# Tuning a minibinder against a Streptomyces nucleic acid-binding protein

The target is a nucleic acid-binding protein from an unclassified Streptomyces, or possibly one domain of it.

Target sequence: MATTYDFPSDLLAGQEELHQVRAELSALLKRLPWSVEPLDGFSDENGWRKIERPASPGWSEDEQAEVEKLRRRERELAVFVSTHRYWAEITGPDRVRARSDLKRTREPADGDGDGPERDA

Starting binder sequence: QSILEQLINDFLKIYEKNKGYKEISELSDESKFELKKLKIKILGANLSEKDFKKLYDFIASKKIPYHFEYIFLFN

Structure prediction before any mutation:
């Protein structure tokens, strides 16, 4: 709401749907096993902490299809948003700020966090 | 040498260090920092549709749990 840029309505709608698709995809991935393929469990020390994973049964064909459908839509929206003609109207250092501000439009408070920030 | 190749290499460095992790919260502080740098670099690169699709598809092709979170780098 407090954006400093006048985004076209189709760009805003695309970004909003992208947020929604990503929320669905994230929720689905979190309830699926940690690997697509069936794999044995493991323990690993990677220099800074130990990671332990149970054996994974992998994803069913239906689960894989559901993820693939959401990924196709996310890709379509990501391409649309990222390559929108509006960005040609903004030049120089403002472009990174404008793209970041678009991502924050309609950003849910309980989302994935704000990208790779300290608390993410 | 190209921006696309540089971005792919930056991604691969993070990917190779973090095989087996499912969520960004499981990454080291160093890897989180590098991921943040990559996100900013992608935003600033203003990739063509062709290069954006190539980068997106390359990252998606890894088919590991945390790569879906990396896809969110693009927006």

All structures and outcomes here are computed predictions, untested by experiment.

## The binder's third helix and loops

Binder Lys53, in the third helix, lies against target Val79 and the similarly charged Arg75. Does Lys53Phe improve predicted binding?

Result: No, it makes predicted binding much worse, and no reliable complex emerges. Removing a like-charge pairing looks attractive, so the contacts do not explain the loss.

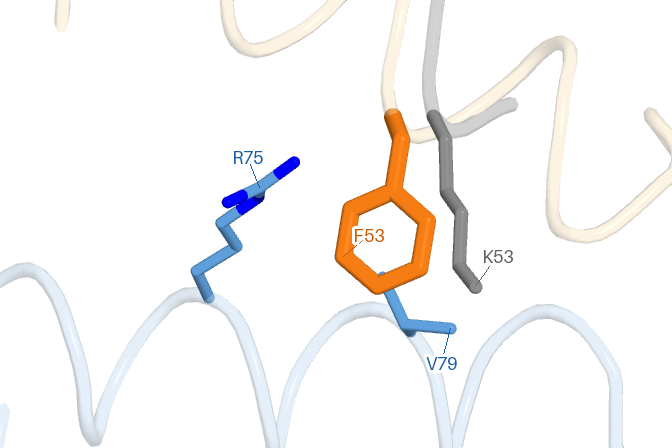
Lys53Phe beside target Arg75 and Val79, with the old side chain gray, the new one orange and target residues blue. The close-ups each come from a single predicted structure, whose polar contacts are dashed; the description keeps to bonds found in a majority of the models.

Binder Glu49 touches target Val79 and Thr83, and binder Leu47 grazes that threonine. The binder's Ala60 backbone hydrogen-bonds to target Arg71, while its Lys36 has no steady partner. Is combining Lys36Glu, Leu47Met, Glu49Met and Ala60Asp predicted to be beneficial, detrimental or neutral?

Result: Strongly detrimental. The mutant cannot be placed confidently on the target, and no single mutation can be blamed.

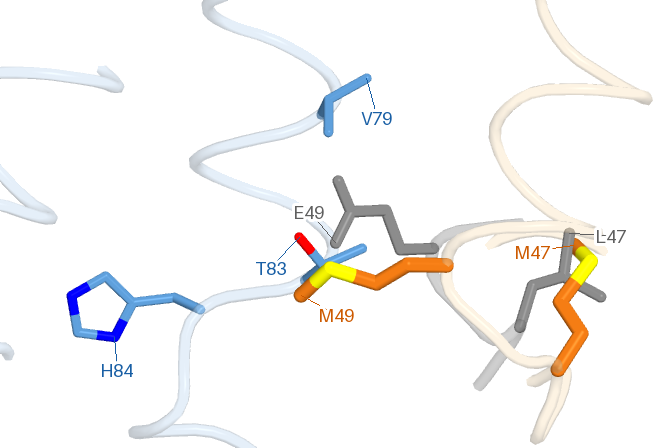
Glu49Met and Leu47Met near target Val79, Thr83 and His84.

Binder Ser28 rests on target Trp48, binder Ala60 and Asn75 make backbone hydrogen bonds with target Arg71 and Lys103 respectively, and binder Phe68 has no lasting contact. What is the predicted outcome of Ser28Ala, Ala60Gly, Phe68Trp and Asn75Arg together?

Result: A large reduction, with no dependable pose. Glycine may loosen the helix, or arginine may repel target Lys103, but the effects cannot be separated.

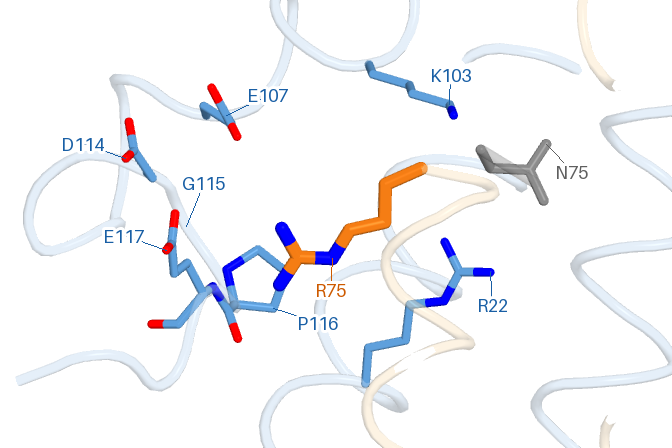
Asn75Arg with target residues including Arg22, Lys103 and Glu107.

Binder Asn46, in the loop before the third helix, touches target Arg95 and hydrogen-bonds to target Arg99. Does Asn46Lys improve modelled binding?

Result: No, modelled binding is far worse, and the binder's placement becomes uncertain. A positive charge is probably unwelcome beside two arginines.

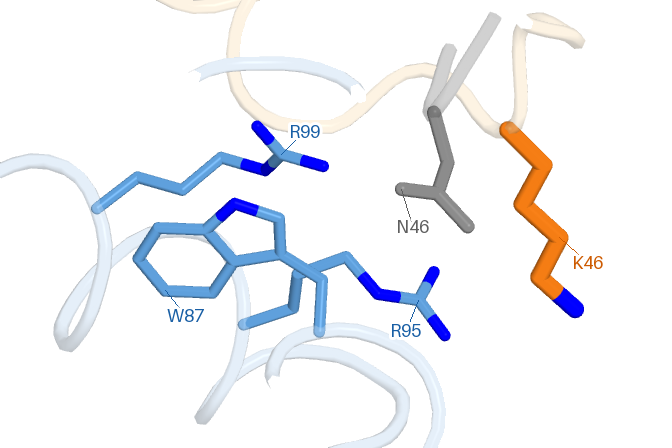
Asn46Lys near target Trp87, Arg95 and Arg99.

## The second helix

Binder Lys32 makes no steady contact with the target. Which label fits the prediction for Lys32Asp: beneficial, detrimental or neutral?

Result: Neutral. Aspartate finds no partner either, which likely explains why reversing the charge matters so little.

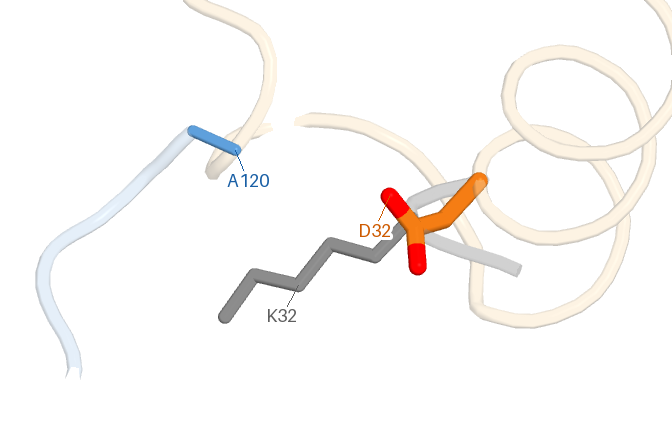
Lys32Asp with target Ala120.

The running best still has that unengaged lysine. What is the computed binding outcome of Lys32His?

Result: No meaningful shift. Histidine also forms no lasting contact, suggesting a tolerant position. The starting design remains the running best.

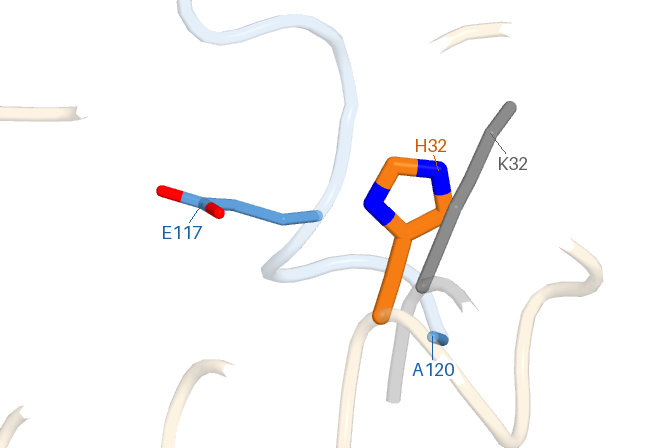
Lys32His with target Glu117 and Ala120.

## From the third helix to the fourth

Binder Glu49 sits early in the third helix, against target Val79 and Thr83. Does Glu49Pro improve predicted binding?

Result: No, it makes predicted binding worse. Proline still meets target Thr83 but not Val79, and binder Asn46 stops touching target Arg95. The short, rigid ring may both cover less surface and disturb the preceding loop.

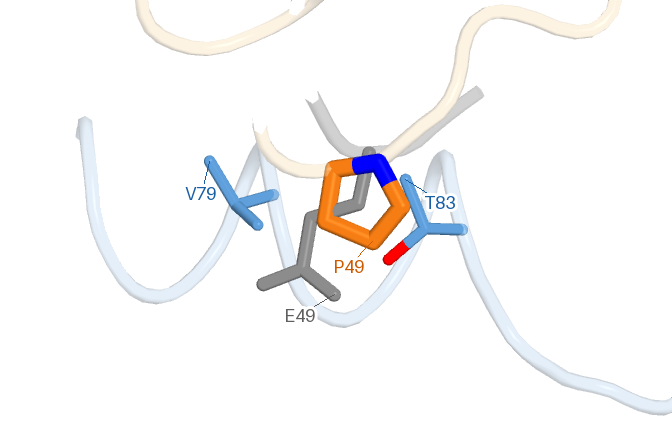
Glu49Pro beside target Val79 and Thr83.

One turn along, binder Phe52 covers target Ala78, Val79 and Ser82. Is Phe52Met expected to be beneficial, detrimental or neutral?

Result: Severely detrimental, leaving no trustworthy model of the complex. These small target side chains probably suit a broad ring better than a flexible chain.

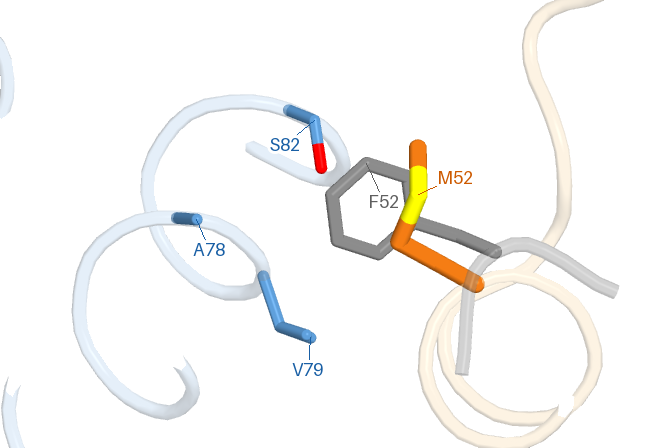
Phe52Met beside target Ala78, Val79 and Ser82.

Binder Ile71, in the fourth helix, only brushes target Arg22 and Glu74. What is the predicted binding outcome of Ile71Lys?

Result: An improvement, and this mutant becomes the running best. The lysine has no steady partner at this stage, so direct contacts do not explain the gain. A polar side chain may simply suit these charged surroundings better.

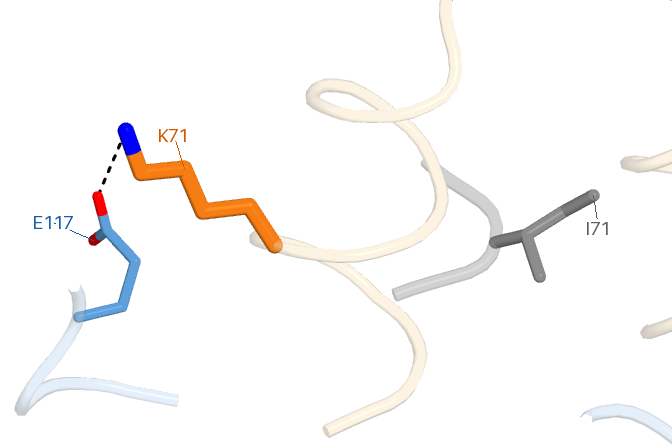
Ile71Lys with target Glu117.

Binder Pro65, a loop residue, touches target Trp34 in the starting design but has no steady contact in the running best. Does Pro65Ala improve computed binding?

Result: No, computed binding worsens, and proline stays. Alanine makes no lasting contact, although binder Asn75 regains its backbone hydrogen bond to target Lys103. The contacts leave the loss unexplained.

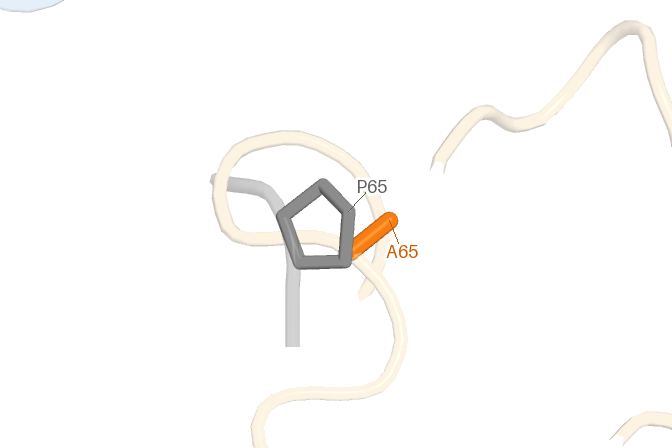
Pro65Ala, with no target residue close enough to draw.

Binder Asp57, in the third helix, forms a salt bridge with target Arg75. Which label fits the prediction for Asp57Asn: beneficial, detrimental or neutral?

Result: Detrimental by a wide margin, with no reliable bound arrangement. Asparagine keeps nearly the same shape, so the negative charge is probably what matters.

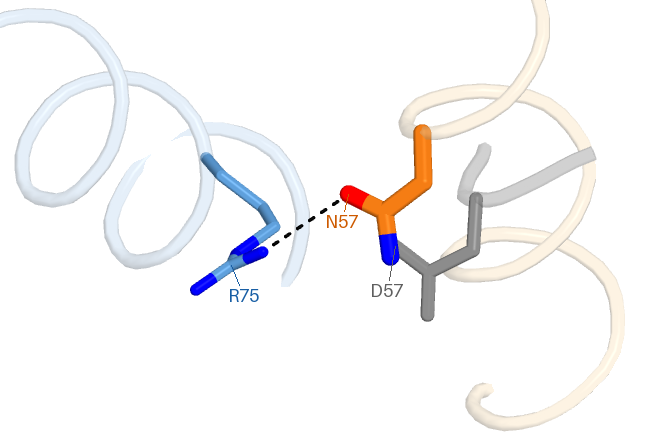
Asp57Asn beside target Arg75.

## The long loops and the third helix

Binder Lys22, in the loop after the first helix, lies against target Trp34 and Arg53. What is the modelled binding outcome of Lys22Phe?

Result: An improvement, and it joins Ile71Lys in the running best. Phenylalanine keeps both partners and reaches target Phe42. The binder shifts, bringing its Glu26 against target Ile51 and giving its Asn75 hydrogen bonds to target Gln15 and the Arg99 backbone. An uncharged ring plausibly suits a patch of aromatics and arginine better than another positive charge does.

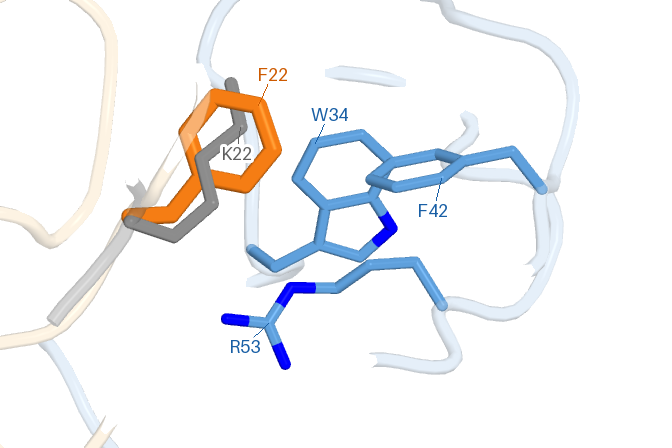
Lys22Phe with target Trp34, Phe42 and Arg53.

Binder Leu27, in the same loop, has no persistent target contact. Does Leu27Lys improve predicted binding?

Result: No, predicted binding falls sharply, and no convincing pose remains. Target contacts offer no explanation, but the leucine may hold the loop against the binder's own core.

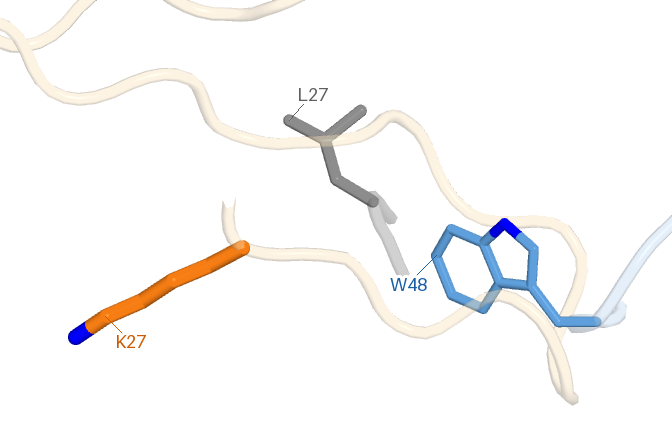
Leu27Lys with target Trp48.

Binder Tyr56, in the third helix, leans on target Arg75 and Ala78. Is Tyr56Thr predicted to be beneficial, detrimental or neutral?

Result: Strongly detrimental. Threonine only skims target Arg75 and Val79, and the pose shifts. Binder Tyr21 gains contact with target Trp48, but binder Phe22, Leu43 and Asn75 lose interactions with target Phe42, Val96 and Gln15 respectively. The large ring seems to help seat the whole binder.

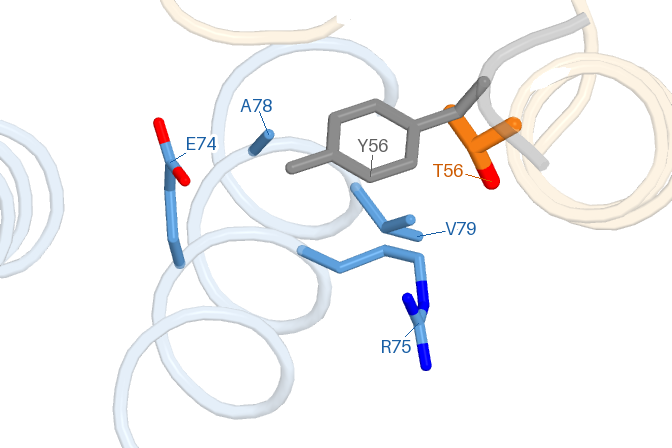
Tyr56Thr near target Glu74, Arg75, Ala78 and Val79.

Binder Asn46 engages target Arg95 and Arg99, binder Asp57 pairs with target Arg75, and binder Tyr66 rests on target Trp34. Binder Tyr21 currently has no steady partner. What is the predicted outcome of Tyr21Asn, Asn46Leu, Asp57Gln and Tyr66Gln together?

Result: A large reduction, without a credible complex. Losing the salt bridge could be enough, as Asp57Asn suggests, though a hydrogen-bonding amide and two rings also disappear.

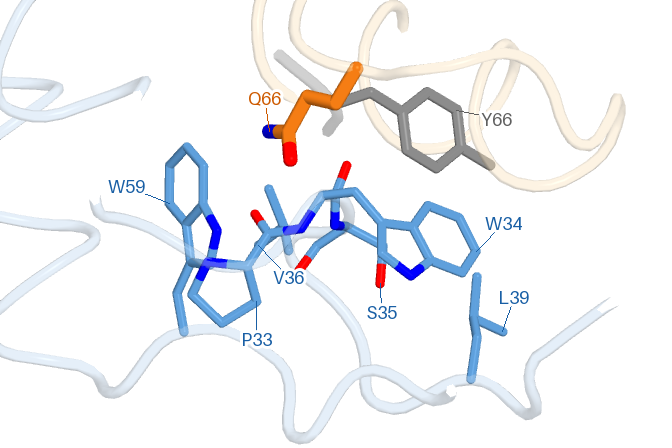
Tyr66Gln with target residues including Pro33, Trp34 and Val36.

Binder Ser25 makes a backbone hydrogen bond with target Arg49, and binder Glu26 touches target Ile51 and forms a salt bridge with target Arg53. Binder His67 meets target Leu29 and Trp34, while binder Leu27 has no steady partner. Does combining Ser25Trp, Glu26Phe, Leu27Trp and His67Tyr improve modelled binding?

Result: No, modelled binding is far worse, with no well-defined placement. Three consecutive bulky rings may distort the loop as well as remove its salt bridge, but no one mutation is isolated.

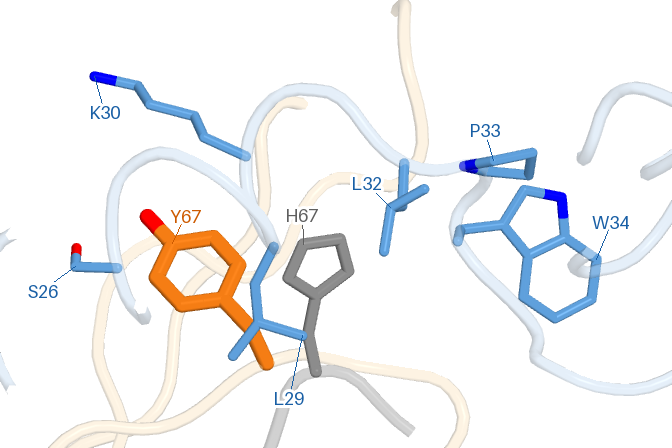
His67Tyr with target residues including Leu29, Lys30 and Trp34.

Binder Phe52 now covers target Thr83 as well as Ala78, Val79 and Ser82. Which label fits the prediction for Phe52Leu: beneficial, detrimental or neutral?

Result: Severely detrimental, and the complex is again uncertain. Since neither leucine nor methionine can stand in, this patch appears to need the ring's size and shape as well as its hydrophobicity.

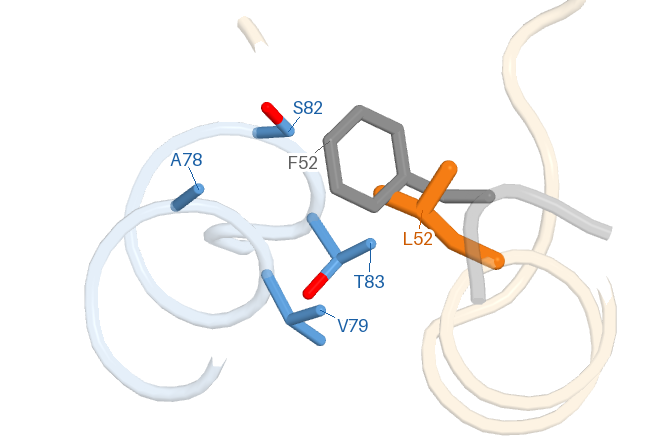
Phe52Leu beside target Ala78, Val79, Ser82 and Thr83.

## The interface edges and the C-terminal tail

Binder Glu23 grazes target Arg53. Binder Phe11 in the first helix, Ala60 in the third and Pro65 have no steady contacts in the running best. What is the computed outcome of Phe11Tyr, Glu23Lys, Ala60Ser and Pro65Ala together?

Result: An improvement, and all four enter the running best. Only Ser60 among them engages the target, through a backbone hydrogen bond with its Arg71. Elsewhere, binder Tyr70 settles against target Glu74, and binder Asn75 against target Val81. No single mutation earns the credit. Pro65Ala is unfavorable alone in an earlier background, so its cost may be outweighed here or depend on context.

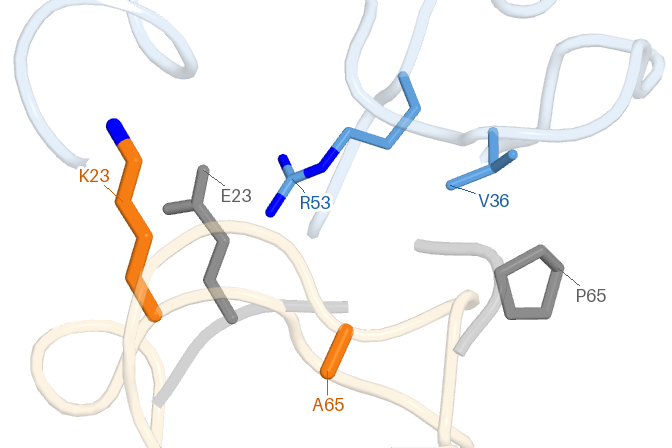
Glu23Lys and Pro65Ala with target Val36 and Arg53.

Binder Lys63 brushes target Val36, binder His67 touches target Leu29, and binder Phe74 makes a backbone hydrogen bond with target Lys103. Binder Asn75 rests on target Val81 and hydrogen-bonds to target Gln15, Arg22 and Arg99. Does combining Lys63Ala, His67Val, Phe74Asp and Asn75Gln improve predicted binding?

Result: No, it makes predicted binding much worse. Binder Ala63 has no steady contact, while binder Val67 touches target Leu29 and Trp59. Binder Asp74 keeps the backbone bond and adds a salt bridge to target Arg22, but binder Gln75 makes only a backbone bond to target Lys103. The pose shifts, breaking hydrogen bonds from binder Ser60 and Tyr70 to target Arg71 and Glu74, and separating binder Lys71 from target Arg22. The lost network probably outweighs the new salt bridge, though the cause cannot be assigned to one mutation.

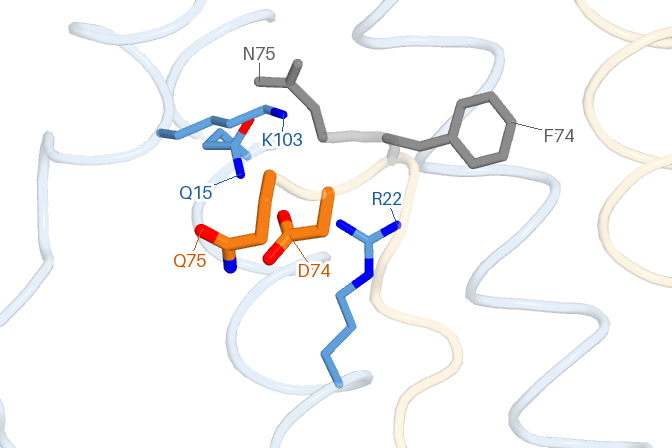
Asn75Gln and Phe74Asp with target Gln15, Arg22 and Lys103.

## The whole interface

The overall best design carries Phe11Tyr, Lys22Phe, Glu23Lys, Ala60Ser, Pro65Ala and Ile71Lys. It is predicted to bind far better than the starting design, with a confidently modelled interface.

Final binder sequence: QSILEQLINDYLKIYEKNKGYFKISELSDESKFELKKLKIKILGANLSEKDFKKLYDFISSKKIAYHFEYKFLFN

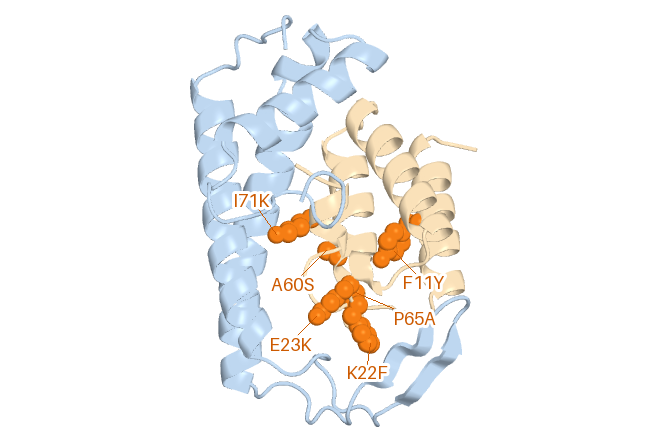
The final complex, with the target pale blue, the binder pale orange and side chains that differ from the start as orange spheres.

The predictions favor a binder whose third helix lies along the target helix running from Arg71 to Thr83. That means phenylalanine at binder position 52 over target Ala78, Val79 and Ser82, tyrosine at 56, and a negative charge at 57 facing target Arg75. Binder Glu49 and Lys53 also fare better than the replacements tried.

Around this core, the predictions favor an aromatic ring at binder position 22 against target Trp34 and Arg53, a neutral asparagine at 46 near target Arg95 and Arg99, and lysine over isoleucine at 71. The salt bridge of binder Glu26 and the hydrogen bonds of binder Asn75 look worth keeping, although both residues are changed only alongside others. Binder position 32 tolerates both substitutions tried.

The predictions argue against shrinking the third helix's aromatic side chains, neutralizing binder Asp57, or placing lysine at binder position 46 or 27, even though the latter has no steady contact with the target.